Reshaping a helical minibinder against a tail fiber assembly protein

The target is a Photorhabdus homolog of the tail fiber assembly protein from lambdoid prophage dlp12, or possibly one domain of it.

Target sequence: MVYFSRKECAFYNEAYKECVEITAEKHNELLAGQSRGLSIVSNKEGYPVLIERAPSVYHKYDGEKWIISESDKIKLRREQQQQAEHKKQQLMLTVSKQIAPLQDAVDLEMASDEEKSLLAALKKYRVLLNRVDVNLVPDIHWPEKPRVIE

Starting binder: MSEEEAKVEILKELFEELEIVRRLIEIVSNYPGSGEFNRKKAKRVKSKLEKLAEEILELIDIVSE

Predicted structure:
């Protein structure tokens, strides 16, 4: 038998107060749903159920919907901005490394027409990427990568 | 390695560590221990992992400055 704590949203092998008992089969069903991207939460009766994935680790389920405190919204926004800043920096570094040899080929008059076209596309992408405002989380529009940036 | 490249690599690792720690918290919560893993130990491990996640977020702040 498996026991579920509503308060801790956790499973245990032993009963203690405020846990509900479930079958091992039910526990496996819940784990399978979680692996498919669903969230395990407590319903109003204290039993574990599957629902849609939480919008963030800062959200809590109140028995009806996902809620987030005002203080946790600040933490979530800060984390989203940091992730967006990191993504922007990583993409900028990558595209700049791709531009450098193509620019050298152009400067030395060794570039093919294909290389010149790619260089122009990468430079346009880098301009648009540099203009991304990471303060617009979570609604950031990232420019489309040219085909060779994988 | 440039300073910019080093910063990006450090942040990459810190974000990956944060994801791993958050997955460990999920694992500890969802799988009842077998044999020696009990309720008291599970709570202690989860509490330690939550503090570790907070420390990683602080490191991300410092590196990002």
């Amino acid at each position: 038998m498996v026991y579920f704590s509503r308060k801790e949203c956790a499973f245990y092998n032993e009963a203690y107060k405020e846990c509900v008992e479930i079958t091992a089969e039910k526990h496996n069903e819940l784990l399978a749903g979680q692996s498919r991207g669903l969230s395990i939460v407590s319903n109003k009766e204290g039993y574990p159920v599957l629902i849609e994935r939480a919008p963030s680790v800062y959200h809590k389920y109140d028995g009806e919907k996902w809620i987030i405190s005002e203080s946790d919204k600040i933490k979530l926004r800060r984390e989203q901005q940091q992730q967006a800043e990191h993504k922007k920096q990583q993409l900028m570094l990558t595209v700049s490394k791709q531009i450098a040899p193509l620019q050298d080929a152009v400067d030395l008059e060794m570039a093919s027409d294909e290389e010149k076209s790619l260089l122009a596309a990468l430079k346009k992408y880098r301009v648009l990427l540099n203009r991304v405002d990471v303060n617009l989380v979570p609604d950031i529009h990232w420019p489309e990568k040219p085909r060779v940036i994988e | 390695m440039s300073e910019e490249e080093a910063k990006v690599e450090i942040l990459k690792e810190l974000f990956e560590e944060l994801e791993i720690v958050r997955r460990l918290i999920e694992i500890v919560s969802n799988y009842p221990g077998s044999g020696e893993f009990n309720r008291k130990k599970a709570k202690r491990v989860k509490s330690k992992l939550e503090k570790l996640a907070e420390e990683i977020l602080e490191l991300i702040d410092i590196v990002s400055e």

The binder's 65 residues form two helices joined by a loop. Its first helix runs along the target's helix from Glu79 to Lys97, its loop rests near the target's Phe11 and His27, and its second helix reaches the target's Glu8, Tyr16 and Gln82. All structures and binding outcomes here are computed, not measured. Each mutant is compared with the parent sequence, the best design up to that point.

1. Leucine 18 goes to histidine and arginine 22 to leucine. Leu18 only grazes the target's Glu79, while Arg22 forms a salt bridge with it and lies against the target's Val57. With these substitutions, the predicted complex is far weaker. No reliable binding pose emerges. Leucine cannot pair with an acid, which may matter, but either change could be responsible.

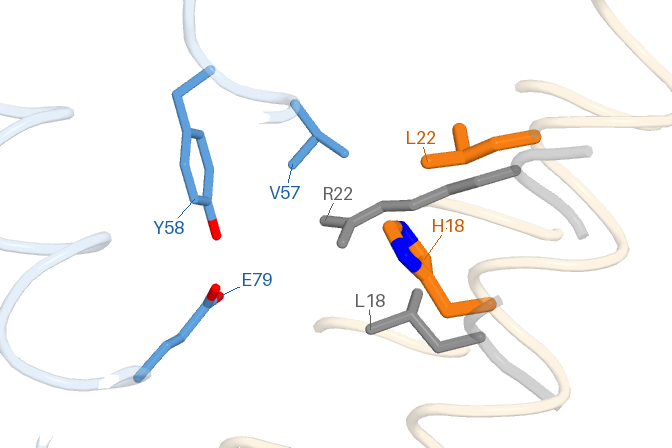
Arginine 22 to leucine and leucine 18 to histidine near the target's Val57, Tyr58 and Glu79, with old side chains gray, new ones orange and target residues blue. The close-ups each come from a single predicted structure, whose polar contacts are dashed; only those that persist from model to model count as bonds in the text.

2. Arginine 22 goes to tryptophan and arginine 39 to methionine. Arg39 lies against the target's Tyr12 and Tyr16 and pairs with its Glu14. The consequence is a large predicted loss in binding. Both new side chains keep the old packing partners but lose the salt bridges, suggesting that greasy contact cannot replace charge pairing at one or both sites.

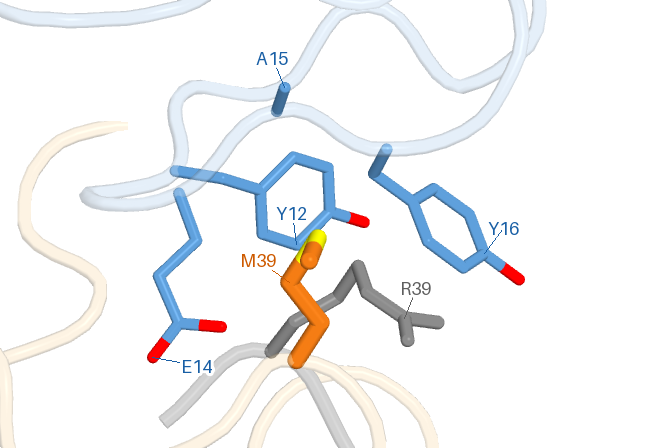
Arginine 39 to methionine beside the target's Tyr12, Glu14 and Tyr16.

3. Glutamate 5 goes to phenylalanine, tyrosine 31 to phenylalanine and leucine 57 to tyrosine. On the target, Glu5 touches Leu93 and pairs with Lys97, Tyr31 touches Leu31, and Leu57 touches Glu79. This form is predicted to perform far worse than the parent. Tyr57 adds hydrogen bonds to the target's Glu79 backbone and Gln82, but the binder's Ile60 loses contact with that glutamine. The Lys97 salt bridge and Leu31 contact also vanish, and these losses plausibly outweigh the new bonds.

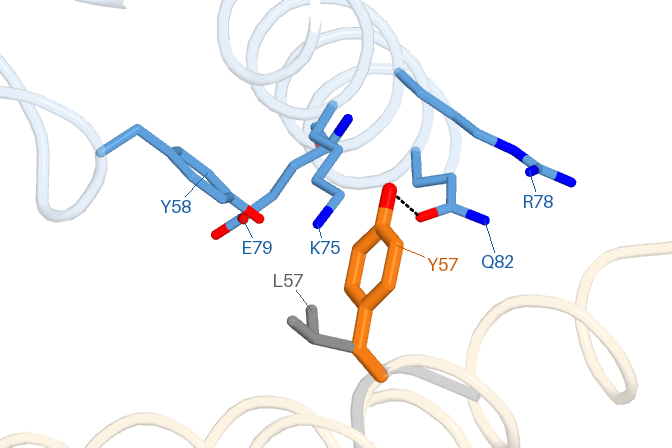
Leucine 57 to tyrosine near the target's Arg78, Glu79 and Gln82.

4. In the loop, proline 32 goes to serine and glycine 33 to glutamate. Pro32 nestles among the target's Val2, Phe11, Tyr12, Asn13 and His27, and Gly33 brushes Asn13. The mutant is likely a poorer binder. The pose shifts: Ser32 finds no stable partner, Glu33 hydrogen-bonds to the target's Gln34, and the binder's Ser29 loses its backbone bond to the target's Phe11. The rigid proline ring may be what seats this loop.

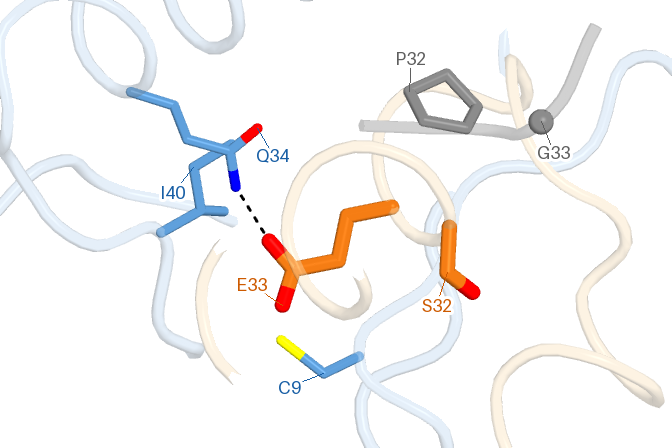
Proline 32 to serine and glycine 33 to glutamate, with the old binder overlaid on the new pose near the target's Cys9, Gln34 and Ile40.

5. Lysine 12 goes to serine, tyrosine 31 to serine and alanine 42 to leucine. Lys12 skims the target's His86 and Gln90, Tyr31 meets its Leu31, and Ala42 has no lasting contact. Predicted affinity comes out about even. Ser12 gains a hydrogen bond to His86, while Ser31 and Leu42 stay off the target. A gain and a loss may cancel, or neither may matter much.

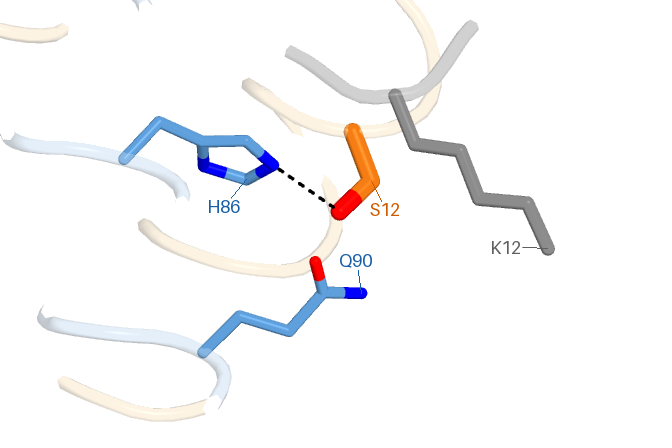
Lysine 12 to serine beside the target's His86 and Gln90.

6. Arginine 22 goes to valine and proline 32 to serine, replacing the partners of the target's Glu79 and its Phe11 patch. The mutant is expected to be a far inferior binder. It has no dependable pose, perhaps because two separate footholds disappear together.

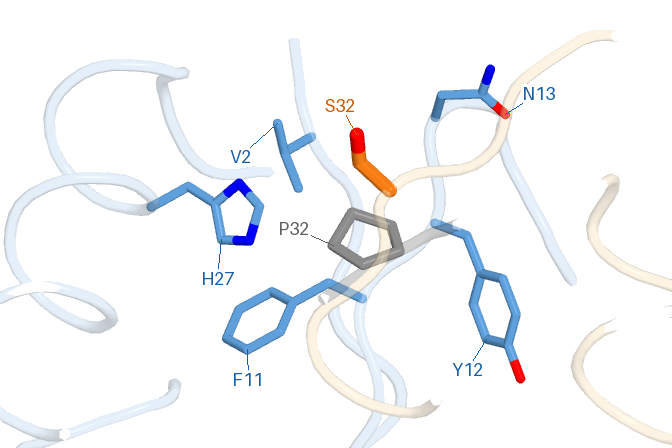
Proline 32 to serine among the target's Val2, Phe11, Tyr12, Asn13 and His27.

7. Lysine 12 goes to serine, glutamate 26 to glutamine and lysine 43 to arginine. Lys12 hardly reaches the target, Glu26 hydrogen-bonds to the target's Gln34, and Lys43 pairs with its Glu8. The predicted complex is tighter, and this becomes the parent sequence. Ser12 bonds to the target's His86, and Gln26 touches Gln34 without the hydrogen bond. Arg43 keeps the salt bridge, rests against the target's Tyr12 and hydrogen-bonds to its Tyr16. Arginine's broad, flat tip plausibly suits this acidic, aromatic patch, though all three changes share the credit.

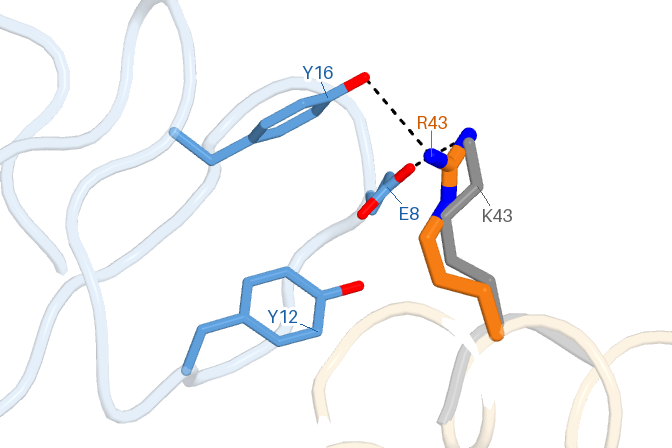
Lysine 43 to arginine beside the target's Glu8, Tyr12 and Tyr16.

8. Valine 8 goes to histidine and glutamine 26 to asparagine. Val8 sits against the target's Gln89, Gln90 and Leu93, and Gln26 against its Gln34. The result is a predicted loss. His8 and Asn26 hydrogen-bond to Gln89 and Gln34 respectively, but valine's other contacts go, as does the bond from the binder's Ser12 to the target's His86. A compact nonpolar side chain probably fits position 8 better.

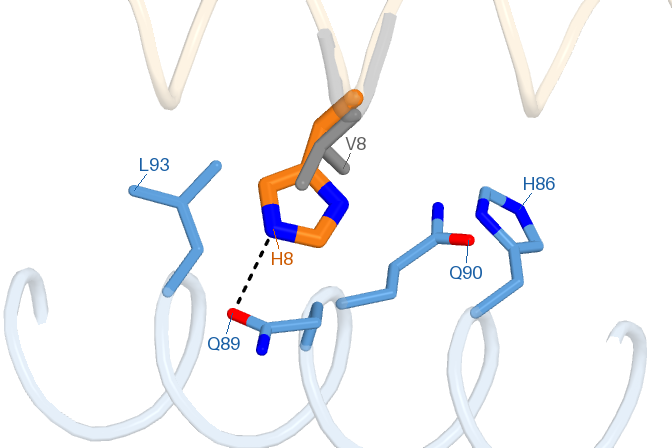
Valine 8 to histidine near the target's His86, Gln89, Gln90 and Leu93.

9. Glutamate 13 goes to threonine, glutamate 36 to asparagine and lysine 41 to glutamate. None holds a steady contact with the target. This form is modelled as on a par with the parent, which stays. The replacements also remain clear of the interface, which probably explains the tolerance.

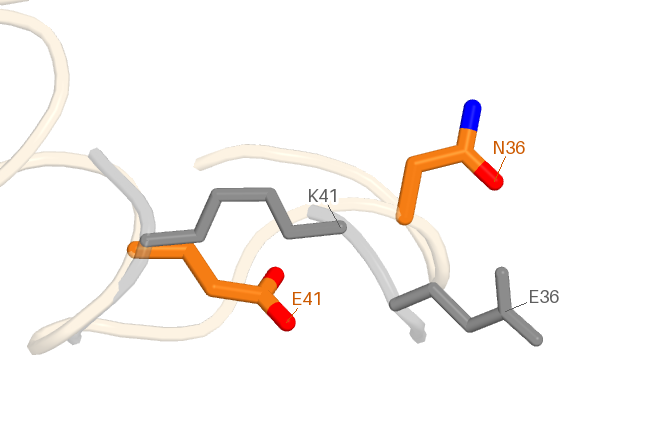
Glutamate 36 to asparagine and lysine 41 to glutamate, with no target residue close enough to draw.

10. Valine 8 goes to arginine, leucine 18 to histidine and aspartate 61 to leucine. Val8 occupies the target's Leu93 patch, Leu18 grazes its Glu79, and Asp61 pairs with its Arg78 and bonds to its Gln82. The mutant is likely a much poorer binder. Arg8 touches only the target's Gln89, Leu61 merely leans on Arg78, and the binder's Glu5 and Ser12 lose their contacts. The bulky arginine may pry this end of the helix away.

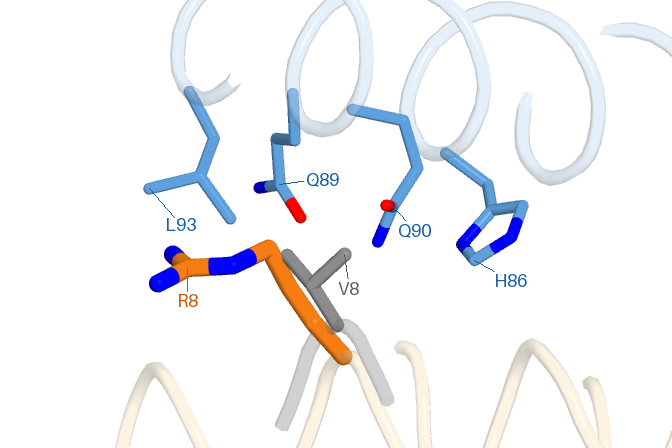
Valine 8 to arginine near the target's His86, Gln89, Gln90 and Leu93.

11. Serine 12 goes to aspartate and proline 32 to alanine. Ser12 bonds to the target's His86, and Pro32 fills its Phe11 patch. Predicted affinity falls far behind. Asp12 bonds to the target's His86 and Gln90, but Ala32 makes no lasting contact, the pose moves, and the backbone bond to Phe11 breaks again. The repeat points toward the missing proline.

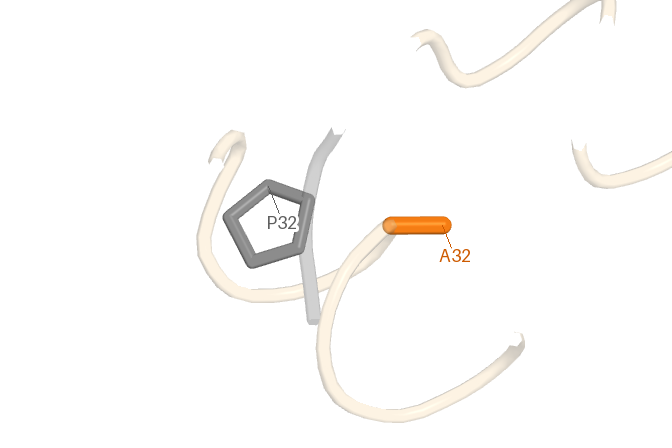
Proline 32 to alanine, with the old binder overlaid on the new pose and no target residue close enough to draw.

12. Leucine 11 goes to glutamine, leucine 18 to isoleucine and aspartate 61 to glycine. On the target, Leu11 touches His86, Leu18 brushes Glu79, and Asp61 binds Arg78 and Gln82. The expected result is a roughly equivalent binder, and the parent stays. Gln11 still touches His86, Ile18 makes no steady contact, and Gly61 gives up both polar bonds. The Arg78 salt bridge therefore looks dispensable.

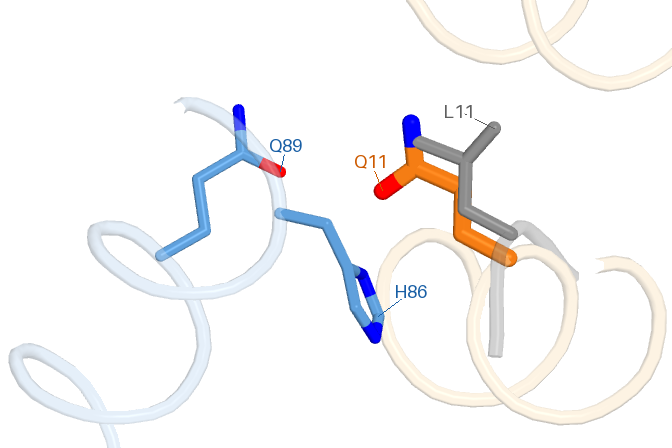
Leucine 11 to glutamine beside the target's His86 and Gln89.

13. Leucine 18 goes to phenylalanine, glycine 33 to leucine and lysine 46 to methionine. Leu18 skims the target's Glu79, Gly33's backbone bonds to its Asn13, and Lys46 bonds to its Glu8 backbone. The predicted complex is much weaker. No trustworthy pose is found, so the cause is uncertain. Methionine cannot donate lysine's hydrogen bond, and the larger side chains may crowd the helix or loop.

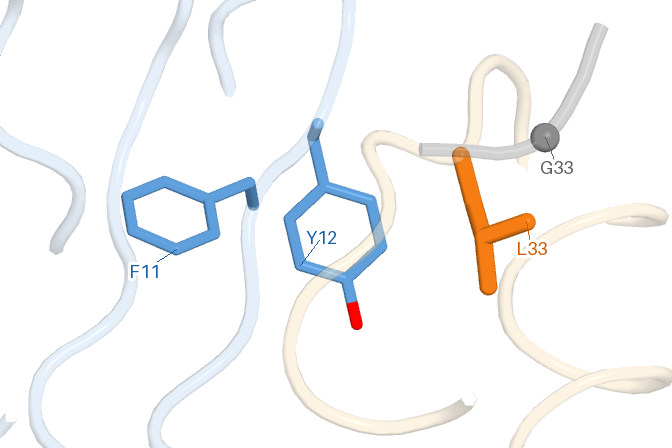
Glycine 33 to leucine near the target's Phe11 and Tyr12.

14. Leucine 11 goes to lysine, glutamate 13 to isoleucine and serine 34 to aspartate. Leu11 meets the target's His86, Ser34 brushes its Asn13, and Glu13 has no steady partner. Predicted binding shows no real difference, so the parent stays. Lys11 keeps the His86 contact and bonds to the target's Gln89, while the other two positions stay peripheral. Like glutamine, lysine has a carbon stem that can apparently stand in for leucine.

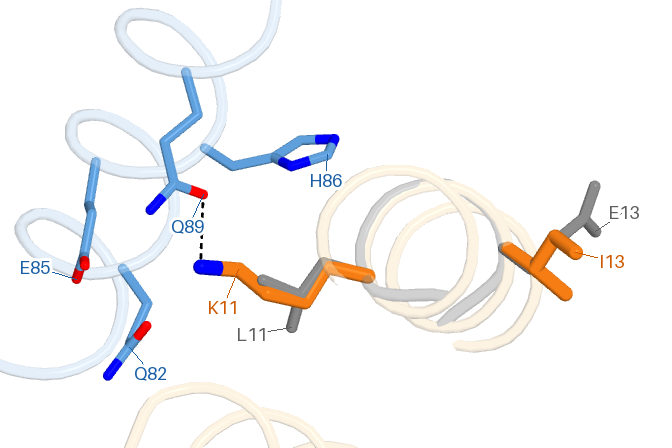
Leucine 11 to lysine and glutamate 13 to isoleucine near the target's Gln82, Glu85, His86 and Gln89.

15. Isoleucine 20 goes to glutamate and alanine 42 to leucine. Neither is in steady contact with the target. This form is predicted to outperform the parent and replaces it. The new side chains also stay off the target, so direct contacts do not explain the gain. Elsewhere, the binder's Pro32 gains a backbone bond to the target's Asn13 and Arg43 settles against Tyr16, while the binder's Tyr31 leaves the target's Leu31. The helices may be presenting the loop a little differently.

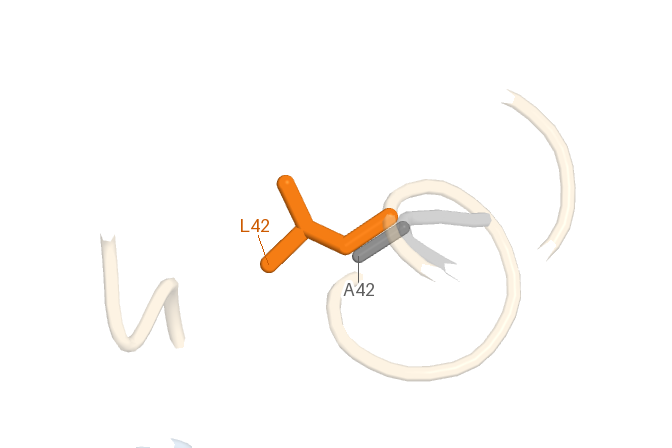
Alanine 42 to leucine, with no target residue close enough to draw.

16. Arginine 22 goes to methionine, proline 32 to asparagine and isoleucine 60 to serine. These residues engage the target's Glu79, Phe11 patch and Gln82, respectively. The mutant is likely a far poorer binder. It finds no convincing pose, consistent with earlier mutants lacking Arg22 or Pro32.

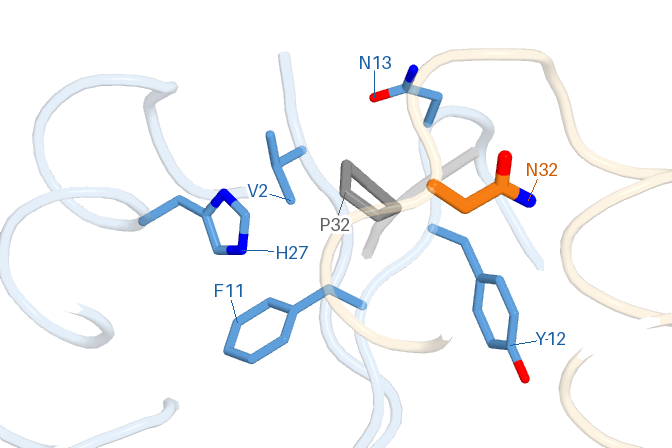
Proline 32 to asparagine, with the mutant overlaid on the earlier pose near the target's Val2, Phe11, Tyr12, Asn13 and His27.

17. Arginine 22 goes to methionine, glutamine 26 back to glutamate and leucine 57 to glutamine. Arg22 and Leu57 both contact the target's Glu79, and Gln26 touches its Gln34. Predicted affinity comes out far behind. Again no pose is reliable. Glu26 was accommodated in the starting design, so suspicion falls more on the changes around Glu79.

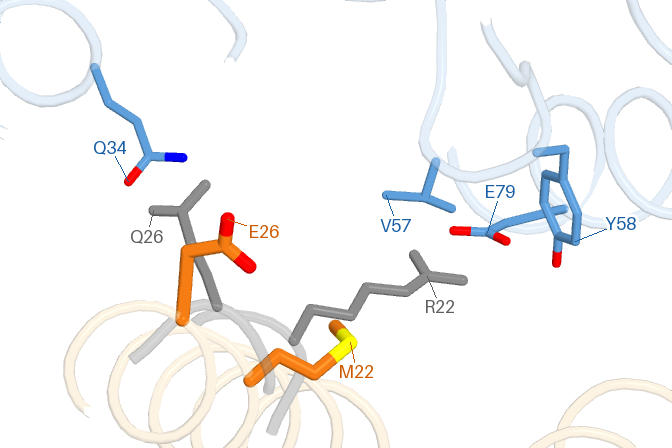
Arginine 22 to methionine and glutamine 26 to glutamate, with the mutant overlaid on the earlier pose near the target's Gln34, Val57, Tyr58 and Glu79.

The best design is mutant 15, which carries Ser12, Glu20, Gln26, Leu42 and Arg43. It is predicted to bind far better than the start, with a confidently modelled interface.

Final sequence: MSEEEAKVEILSELFEELEEVRRLIQIVSNYPGSGEFNRKKLRRVKSKLEKLAEEILELIDIVSE

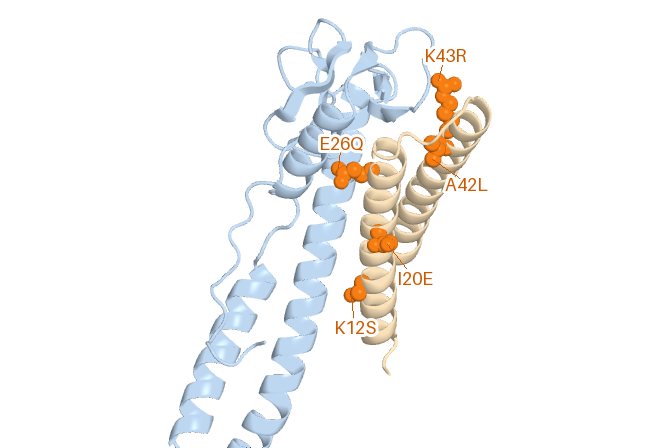
The final complex, with the target pale blue, the binder pale orange and side chains that differ from the start as orange spheres.

The predictions favor a binder that holds several separate patches, although no substitution was tested alone. They favor arginine at binder position 22 for the target's Glu79, proline at 32 for the patch around Phe11, and arginines at 39 and 43 for the target's Glu8, Glu14, Tyr12 and Tyr16. Along the target's long helix, the preferred designs keep Glu5 opposite Lys97, compact Val8 against Leu93, and Ser12 and Phe15 at His86. The binder's Gly33, Lys46 and Leu57 are also worth keeping, while positions 11, 13, 36, 41 and 61 appear more forgiving. The models argue against replacing Arg22 or Pro32, putting large polar side chains at position 8 or aromatic rings at 18, and trading snug packing for an extra hydrogen bond.